Scientist: How does an antibody grip a surface where charged and polar groups, which need partners once buried, sit among hydrophobic side chains? That is the problem at this largely helical site on a nuclear transport factor 2 family protein from Flavobacteriaceae.

The target is: MTEQILLAFAEAWSSKNPDAIMTFFAGNCRYAPSICIGEKSVFEGEIEVRKAVKMLIEFDNSISSSVKNIFVNDDFGFWEWEYITQDDEKIMGCDAFKFRGNKIIEKNAFRKINL

The starting Fv, numbered sequentially along each chain, is: VH: QVQLVQSGAEVKKPGSSVKVSCKASGGISLASIYGWVRQAPGQGLEWVGSVYVYRGTTNYARKFQGRVTITADKSSNIAYMELTSLRFEDTAVYYCARNGVEYTPDEITDYRGAFVVWGQGTTVTVSS VL: QSALTQPPSASGSPGQSVTISCTGTYNNIGKYNYVSWYQQHAGKVPKLMIFEVSKRPSGVPDRFSGSKSGNTASLTVSGLQAEDEADYYCSSLADDGTKWVFGGGTKLTVL

Structure prediction before any mutation:
Amino acid sequence: MTEQILLAFAEAWSSKNPDAIMTFFAGNCRYAPSICIGEKSVFEGEIEVRKAVKMLIEFDNSISSSVKNIFVNDDFGFWEWEYITQDDEKIMGCDAFKFRGNKIIEKNAFRKINL
Amino acid sequence: QVQLVQSGAEVKKPGSSVKVSCKASGGISLASIYGWVRQAPGQGLEWVGSVYVYRGTTNYARKFQGRVTITADKSSNIAYMELTSLRFEDTAVYYCARNGVEYTPDEITDYRGAFVVWGQGTTVTVSS
Amino acid sequence: QSALTQPPSASGSPGQSVTISCTGTYNNIGKYNYVSWYQQHAGKVPKLMIFEVSKRPSGVPDRFSGSKSGNTASLTVSGLQAEDEADYYCSSLADDGTKWVFGGGTKLTVL
């Protein structure tokens, strides 16, 4: 896994294309989104993770996004992110990653609460 | 696929400057490094320098250090190479070239260390 | 700084195999597994044939193969065809991994 691959993953999210996003996940992946969807906080496997990805794209409905403070090695990664919502709100957070080769096996996302 | 389209041929005098543009049809990706490679008549390929778009960092071959400036403008989707204090030996075709990540449903390929997409080249002739 | 050394020419008959060498130093080929090979037909732009020492981009036939040993990389073209007649350049990451170096090129002739 490299910084350039993880940046390509960020661009796949910006495209709002679930098929593009899912190419970066391993088949036995885990995704813990930065919000809970219903009572569910963790999604496991390609089918469940794809559903979560679709829901997050629609829920966030972002105008723009960016990532910074990227740290990547062969086994794990971390980044800080922000995006602008359709309501001109700035949402910020961070993700922790685990990798196998060039694929994501775990994505654990956290967001700041705006009060 | 991203295509790289370069500016037209240039004829310059010694001591002048040239600025070659390279437009990325699919836009400039933050994940990309844009390199510049030249080829003098009857000669081989020679790396001039590069820019890593995300970090804005530039690297230049030692022989061009101090004479070359490479930039990428994400808002216009154009990468540039400017070469100053031109000499007769700078006569060459100047290629822009990009590395990047390609992905399919089954595989992610990082072309790090390689230039996968090439522009058509820009002929720069230095003549008095 | 470090140029990669290639033979100026190579030749073979159709169906034969030809190997083109590319010799560098520790600070490029020896240190990095980021060797690439480019094919350039006369009047055309370079085309990536091999990356990361031995990997082929999609659409490049498997008769093109790459390897390295120490400071020397090799491109092998098996089952030579007339269309393989071109100039071939090797390249490697160099120094701190942020710079590139190229070989002087090899003109491959199919007899």

Colleague: Every structure and outcome here reflects a computed view of the interface, not a laboratory measurement.

Scientist: How does heavy N99D compare with the starting design?

Colleague: It is predicted to outperform it, and becomes the working design. In CDR-H3, both asparagine and aspartate hydrogen-bond to target Q4, but the carboxylate may be the stronger acceptor. Heavy A31 also gains packing against target A8, and heavy Y54 against target V67.

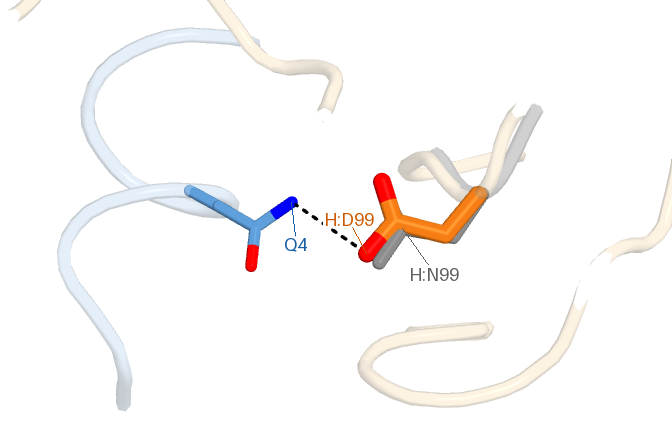
Heavy N99D beside target Q4, with the old side chain gray, the new one orange and the target residue blue. In every panel, a dashed line is a polar contact in that particular model; only those that persist from model to model count as bonds in the text.

Scientist: Is heavy A31S+V101F+T104S a gain or a loss?

Colleague: A large predicted loss. In the working design, heavy A31 in CDR-H1 rests against target L7 and A8, heavy V101 covers target Q4, I5 and A8, and heavy T104 grazes target T23. The variant has no reliable placement. Phenylalanine may crowd the helix, but no swap is tested alone.

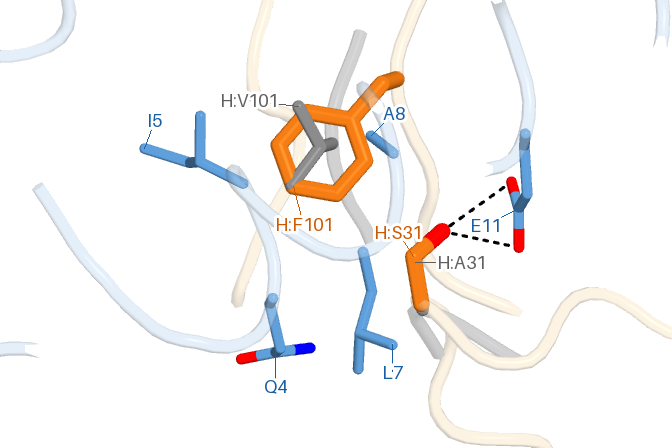
Heavy A31S+V101F with target Q4, I5, L7, A8 and E11.

Scientist: Is heavy V101I+Y103H+R112H an upgrade?

Colleague: Yes, a predicted upgrade, and all three CDR-H3 swaps carry forward. Heavy I101 covers the same patch as valine with an extra carbon. Heavy H103 still lies against target A20 and F24, and hydrogen-bonds to target T23 where tyrosine only packed. Heavy H112 hydrogen-bonds to target Q4, which arginine merely brushed. Heavy P105 adds packing with target T23 and a backbone hydrogen bond to target K103. Better polar pairing plausibly helps, though the credit cannot be divided.

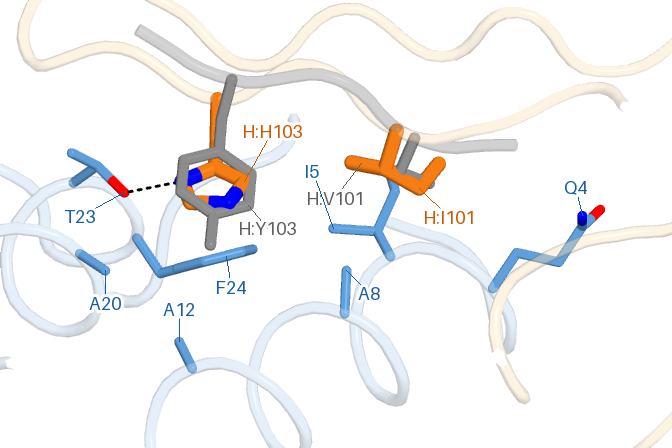
Heavy V101I+Y103H with target Q4, I5, A8, A20, T23 and F24.

Scientist: Should heavy S29I+A31S count as a gain-of-binding variant?

Colleague: No, it is predicted to lose binding. Heavy S29 hydrogen-bonds to target E11, which an isoleucine side chain cannot do. Heavy S31 keeps its backbone bond to target Q4 and picks up target E11, but its packing moves from target A8 to Q4, and heavy Y52 loses target L7. The replacement bond apparently does not compensate.

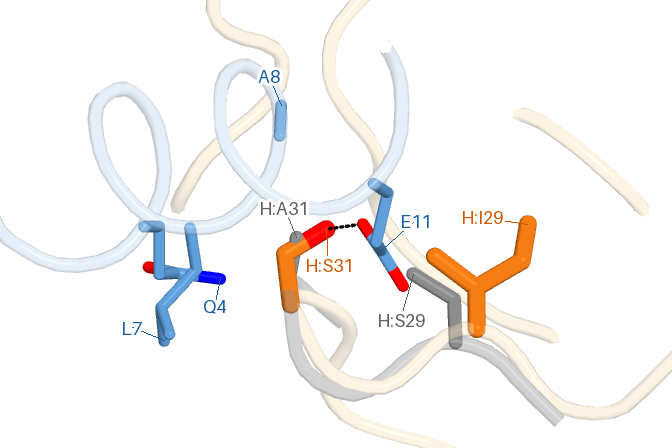
Heavy S29I+A31S with target Q4, L7, A8 and E11.

Scientist: How does heavy A31P+D106K+I108Y fare against the working design?

Colleague: It is expected to underperform badly. Heavy D106 only skims target K103, whereas heavy I108 nestles among target I5, F24, N102 and K103. No convincing complex emerges after the swaps. Tyrosine might overfill that space, lysine might repel target K103, or proline might distort CDR-H1.

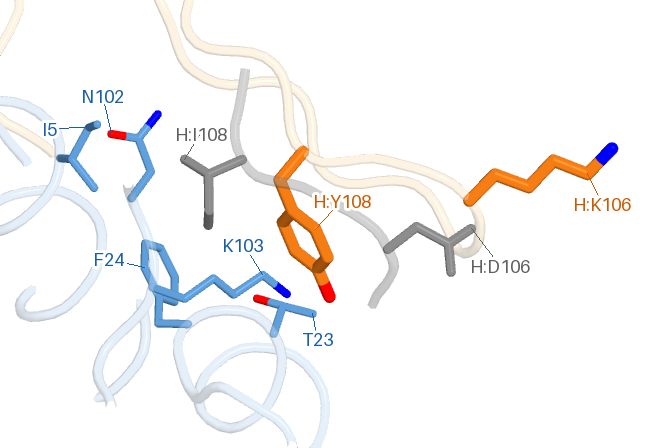
Heavy D106K+I108Y laid onto the earlier pose, with target I5, F24, N102 and K103.

Scientist: Gain or loss for heavy L30Y+H112Y?

Colleague: A large loss, as modelled. The backbone of heavy L30 hydrogen-bonds to target E11, and heavy H112 to target Q4. Neither tyrosine holds a lasting contact, and the binder shifts on the target, perhaps to accommodate the larger rings.

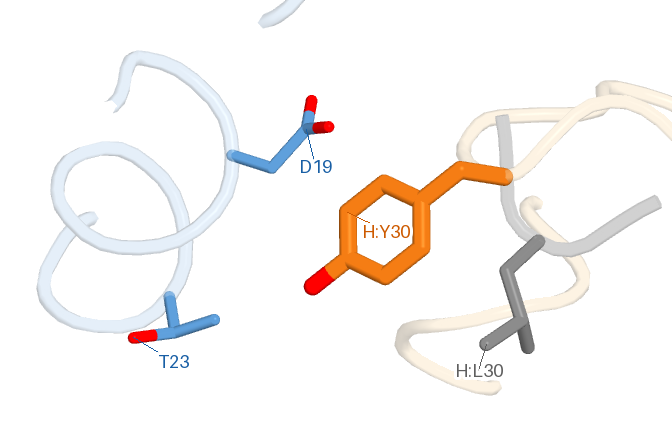
Heavy L30Y near target D19 and T23, with the old binder laid onto the new pose.

Scientist: Would heavy I28T+D99N+I101F be an upgrade?

Colleague: No, a steep predicted downgrade. Heavy I28 has no stable contact to lose, but the other swaps undo the favored aspartate at target Q4 and put a ring where isoleucine fits against target Q4, I5 and A8. The variant's placement is uncertain. Crowding by phenylalanine is again plausible but unproven.

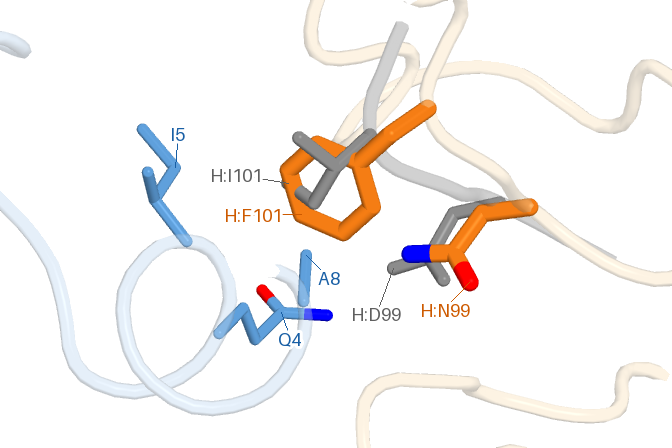
Heavy D99N+I101F with target Q4, I5 and A8.

Scientist: Does heavy A31L+I108V gain binding?

Colleague: No, predicted binding falls sharply, leaving no trustworthy arrangement. Leucine may be too large for alanine's place against target L7 and A8, while valine may cover target I5 and F24 less fully than isoleucine. Either could be responsible.

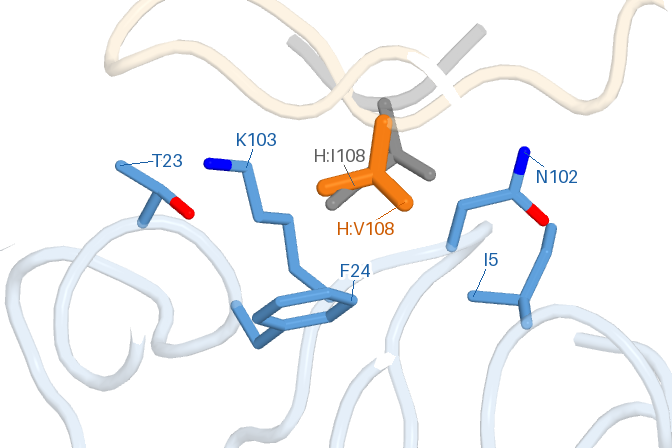
Heavy I108V with target I5, F24, N102 and K103.

Scientist: What does heavy Y54M do to the working design?

Colleague: It is predicted to perform far worse. Heavy Y54 in CDR-H2 lies across target E3, L7, V67 and I70 and hydrogen-bonds to the backbone of target V67. With methionine, no dependable binding mode appears. A flexible chain probably cannot replace the broad ring bridging helix and strand.

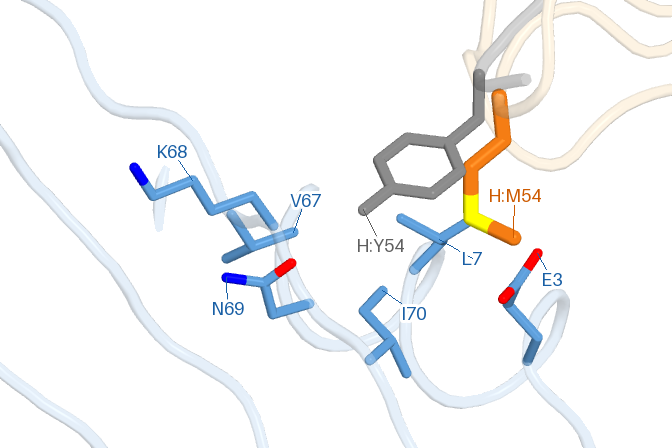
Heavy Y54M laid onto the earlier pose, with target E3, L7, V67 and I70.

Scientist: In your view, is heavy V53L + light L93A a gain or a loss?

Colleague: A predicted gain, and both swaps join the working design. Neither position, in CDR-H2 and CDR-L3 respectively, consistently touches the target before or after. Elsewhere, heavy I108 gains a backbone hydrogen bond to target N102 and heavy H112 packs against target Q4, while heavy Y54 loses its bond to target V67. The effect seems indirect, and the contacts do not explain how it arises.

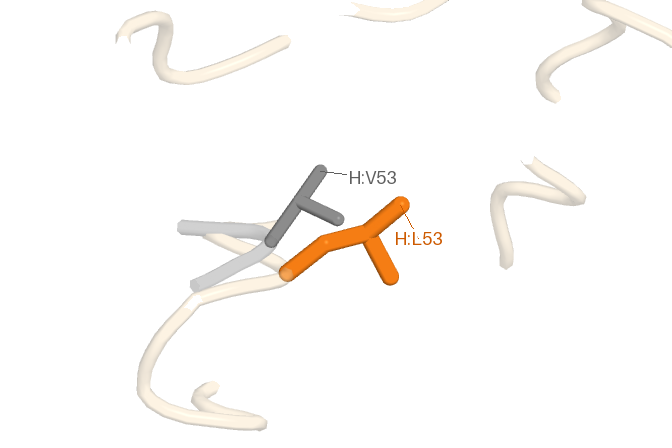
Heavy V53L, with no target residue close enough to draw.

Scientist: Is heavy Y52H+D110Y an upgrade on that?

Colleague: No, a large computed downgrade. Heavy Y52 hydrogen-bonds to target E3 and leans on target Q4 and L7, while heavy D110 hydrogen-bonds to target T2 and touches target I5. The variant cannot be placed with confidence. Histidine may fall short of the glutamate, or tyrosine may be too bulky for aspartate's place.

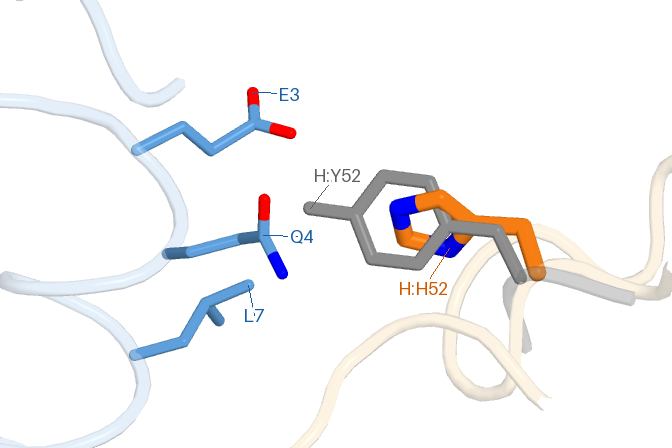
Heavy Y52H laid onto the earlier pose, with target E3, Q4 and L7.

Scientist: Should heavy A31T+Y54L+I101R be considered a gain in binding?

Colleague: No, a severe loss is predicted, with no settled complex. All three original residues pack along the target helix from E3 to A8. The swaps add a branch, remove a ring and bring charge to a hydrophobic patch, any of which could spoil the fit.

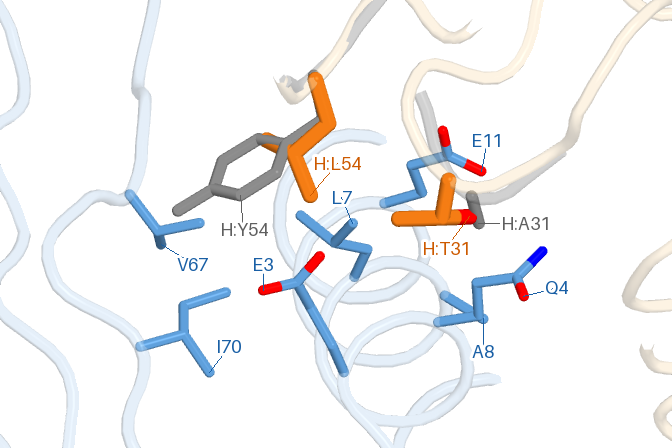
Heavy A31T+Y54L laid onto the earlier pose, with target E3, L7, A8, V67 and I70.

Scientist: How does heavy R55P compare?

Colleague: It is expected to fall far short. Arginine forms a salt bridge with target E3, whereas proline makes no persistent contact. Heavy Y52 also loses target E3 and L7, and heavy A31 its backbone bond to target Q4. Both the missing charge and proline's constraint on the loop may contribute.

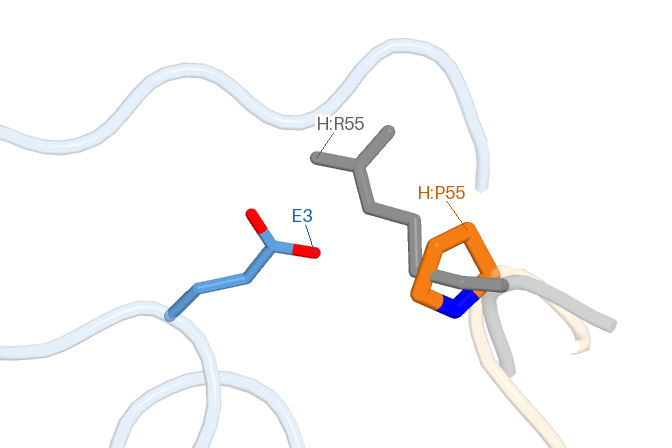
Heavy R55P with target E3.

Scientist: Is heavy I101S a gain or a loss?

Colleague: A large modelled loss. Isoleucine covers target Q4, I5 and A8, while serine scarcely reaches the latter two. Heavy H103 loses its packing with target A20 and its bond to target T23, and heavy T104 loses a backbone bond to target K103. Hydrophobic bulk here seems to seat the rest of the loop.

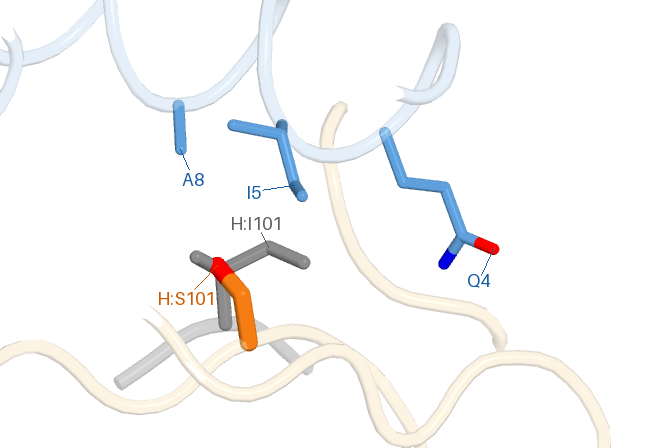
Heavy I101S with target Q4, I5 and A8.

Scientist: Is heavy Y52F+Y54R+D99N an upgrade?

Colleague: No, a major predicted downgrade, without a credible pose. Phenylalanine lacks the hydroxyl for bonding to target E3, arginine replaces the ring against target L7, V67 and I70, and asparagine returns opposite target Q4. Their separate costs here are unknown.

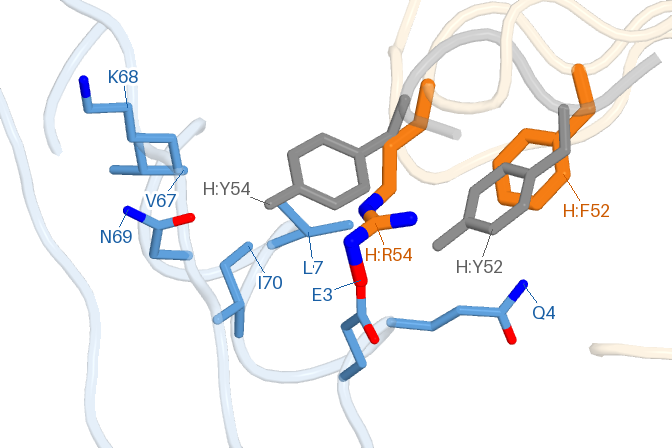
Heavy Y52F+Y54R with target E3, Q4, L7, V67 and I70.

Scientist: Which design is best overall?

Colleague: The one with heavy V53L+N99D+V101I+Y103H+R112H and light L93A. It is predicted to be far better than the start, with moderate confidence in its interface.

Its sequence is: VH: QVQLVQSGAEVKKPGSSVKVSCKASGGISLASIYGWVRQAPGQGLEWVGSVYLYRGTTNYARKFQGRVTITADKSSNIAYMELTSLRFEDTAVYYCARDGIEHTPDEITDYHGAFVVWGQGTTVTVSS VL: QSALTQPPSASGSPGQSVTISCTGTYNNIGKYNYVSWYQQHAGKVPKLMIFEVSKRPSGVPDRFSGSKSGNTASLTVSGLQAEDEADYYCSSAADDGTKWVFGGGTKLTVL

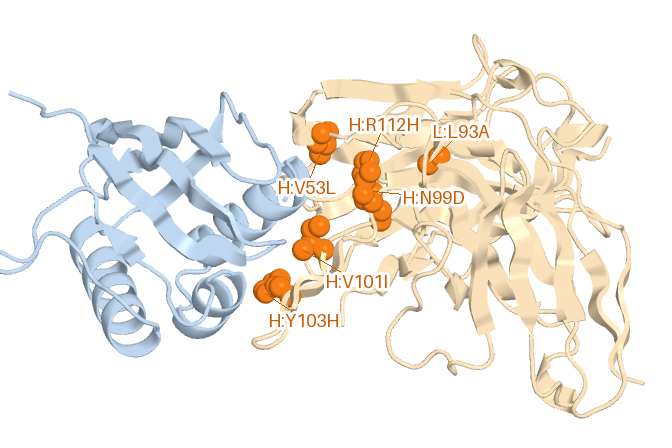
The final complex, with the target pale blue, the binder pale orange and side chains that differ from the start as orange spheres.

Scientist: What does this target want from a binder?

Colleague: The predictions favor heavy-chain loops that pair the first helix's polar groups: heavy Y52 and R55 for target E3, heavy D99 and H112 for target Q4, heavy S29 for target E11, and heavy D110 for target T2. For packing, they favor an aromatic ring at heavy 54, branched aliphatic side chains at heavy 101 and 108, a small alanine at heavy 31, and a ring that hydrogen-bonds to target T23 at heavy 103.

The clearest swaps to avoid are heavy Y54M, R55P and I101S, each predicted to be very costly alone. Enlarging heavy 31 or placing a ring or charge at heavy 101 also looks unfavorable, though that evidence, like the preferences at most other positions, comes only from combined swaps.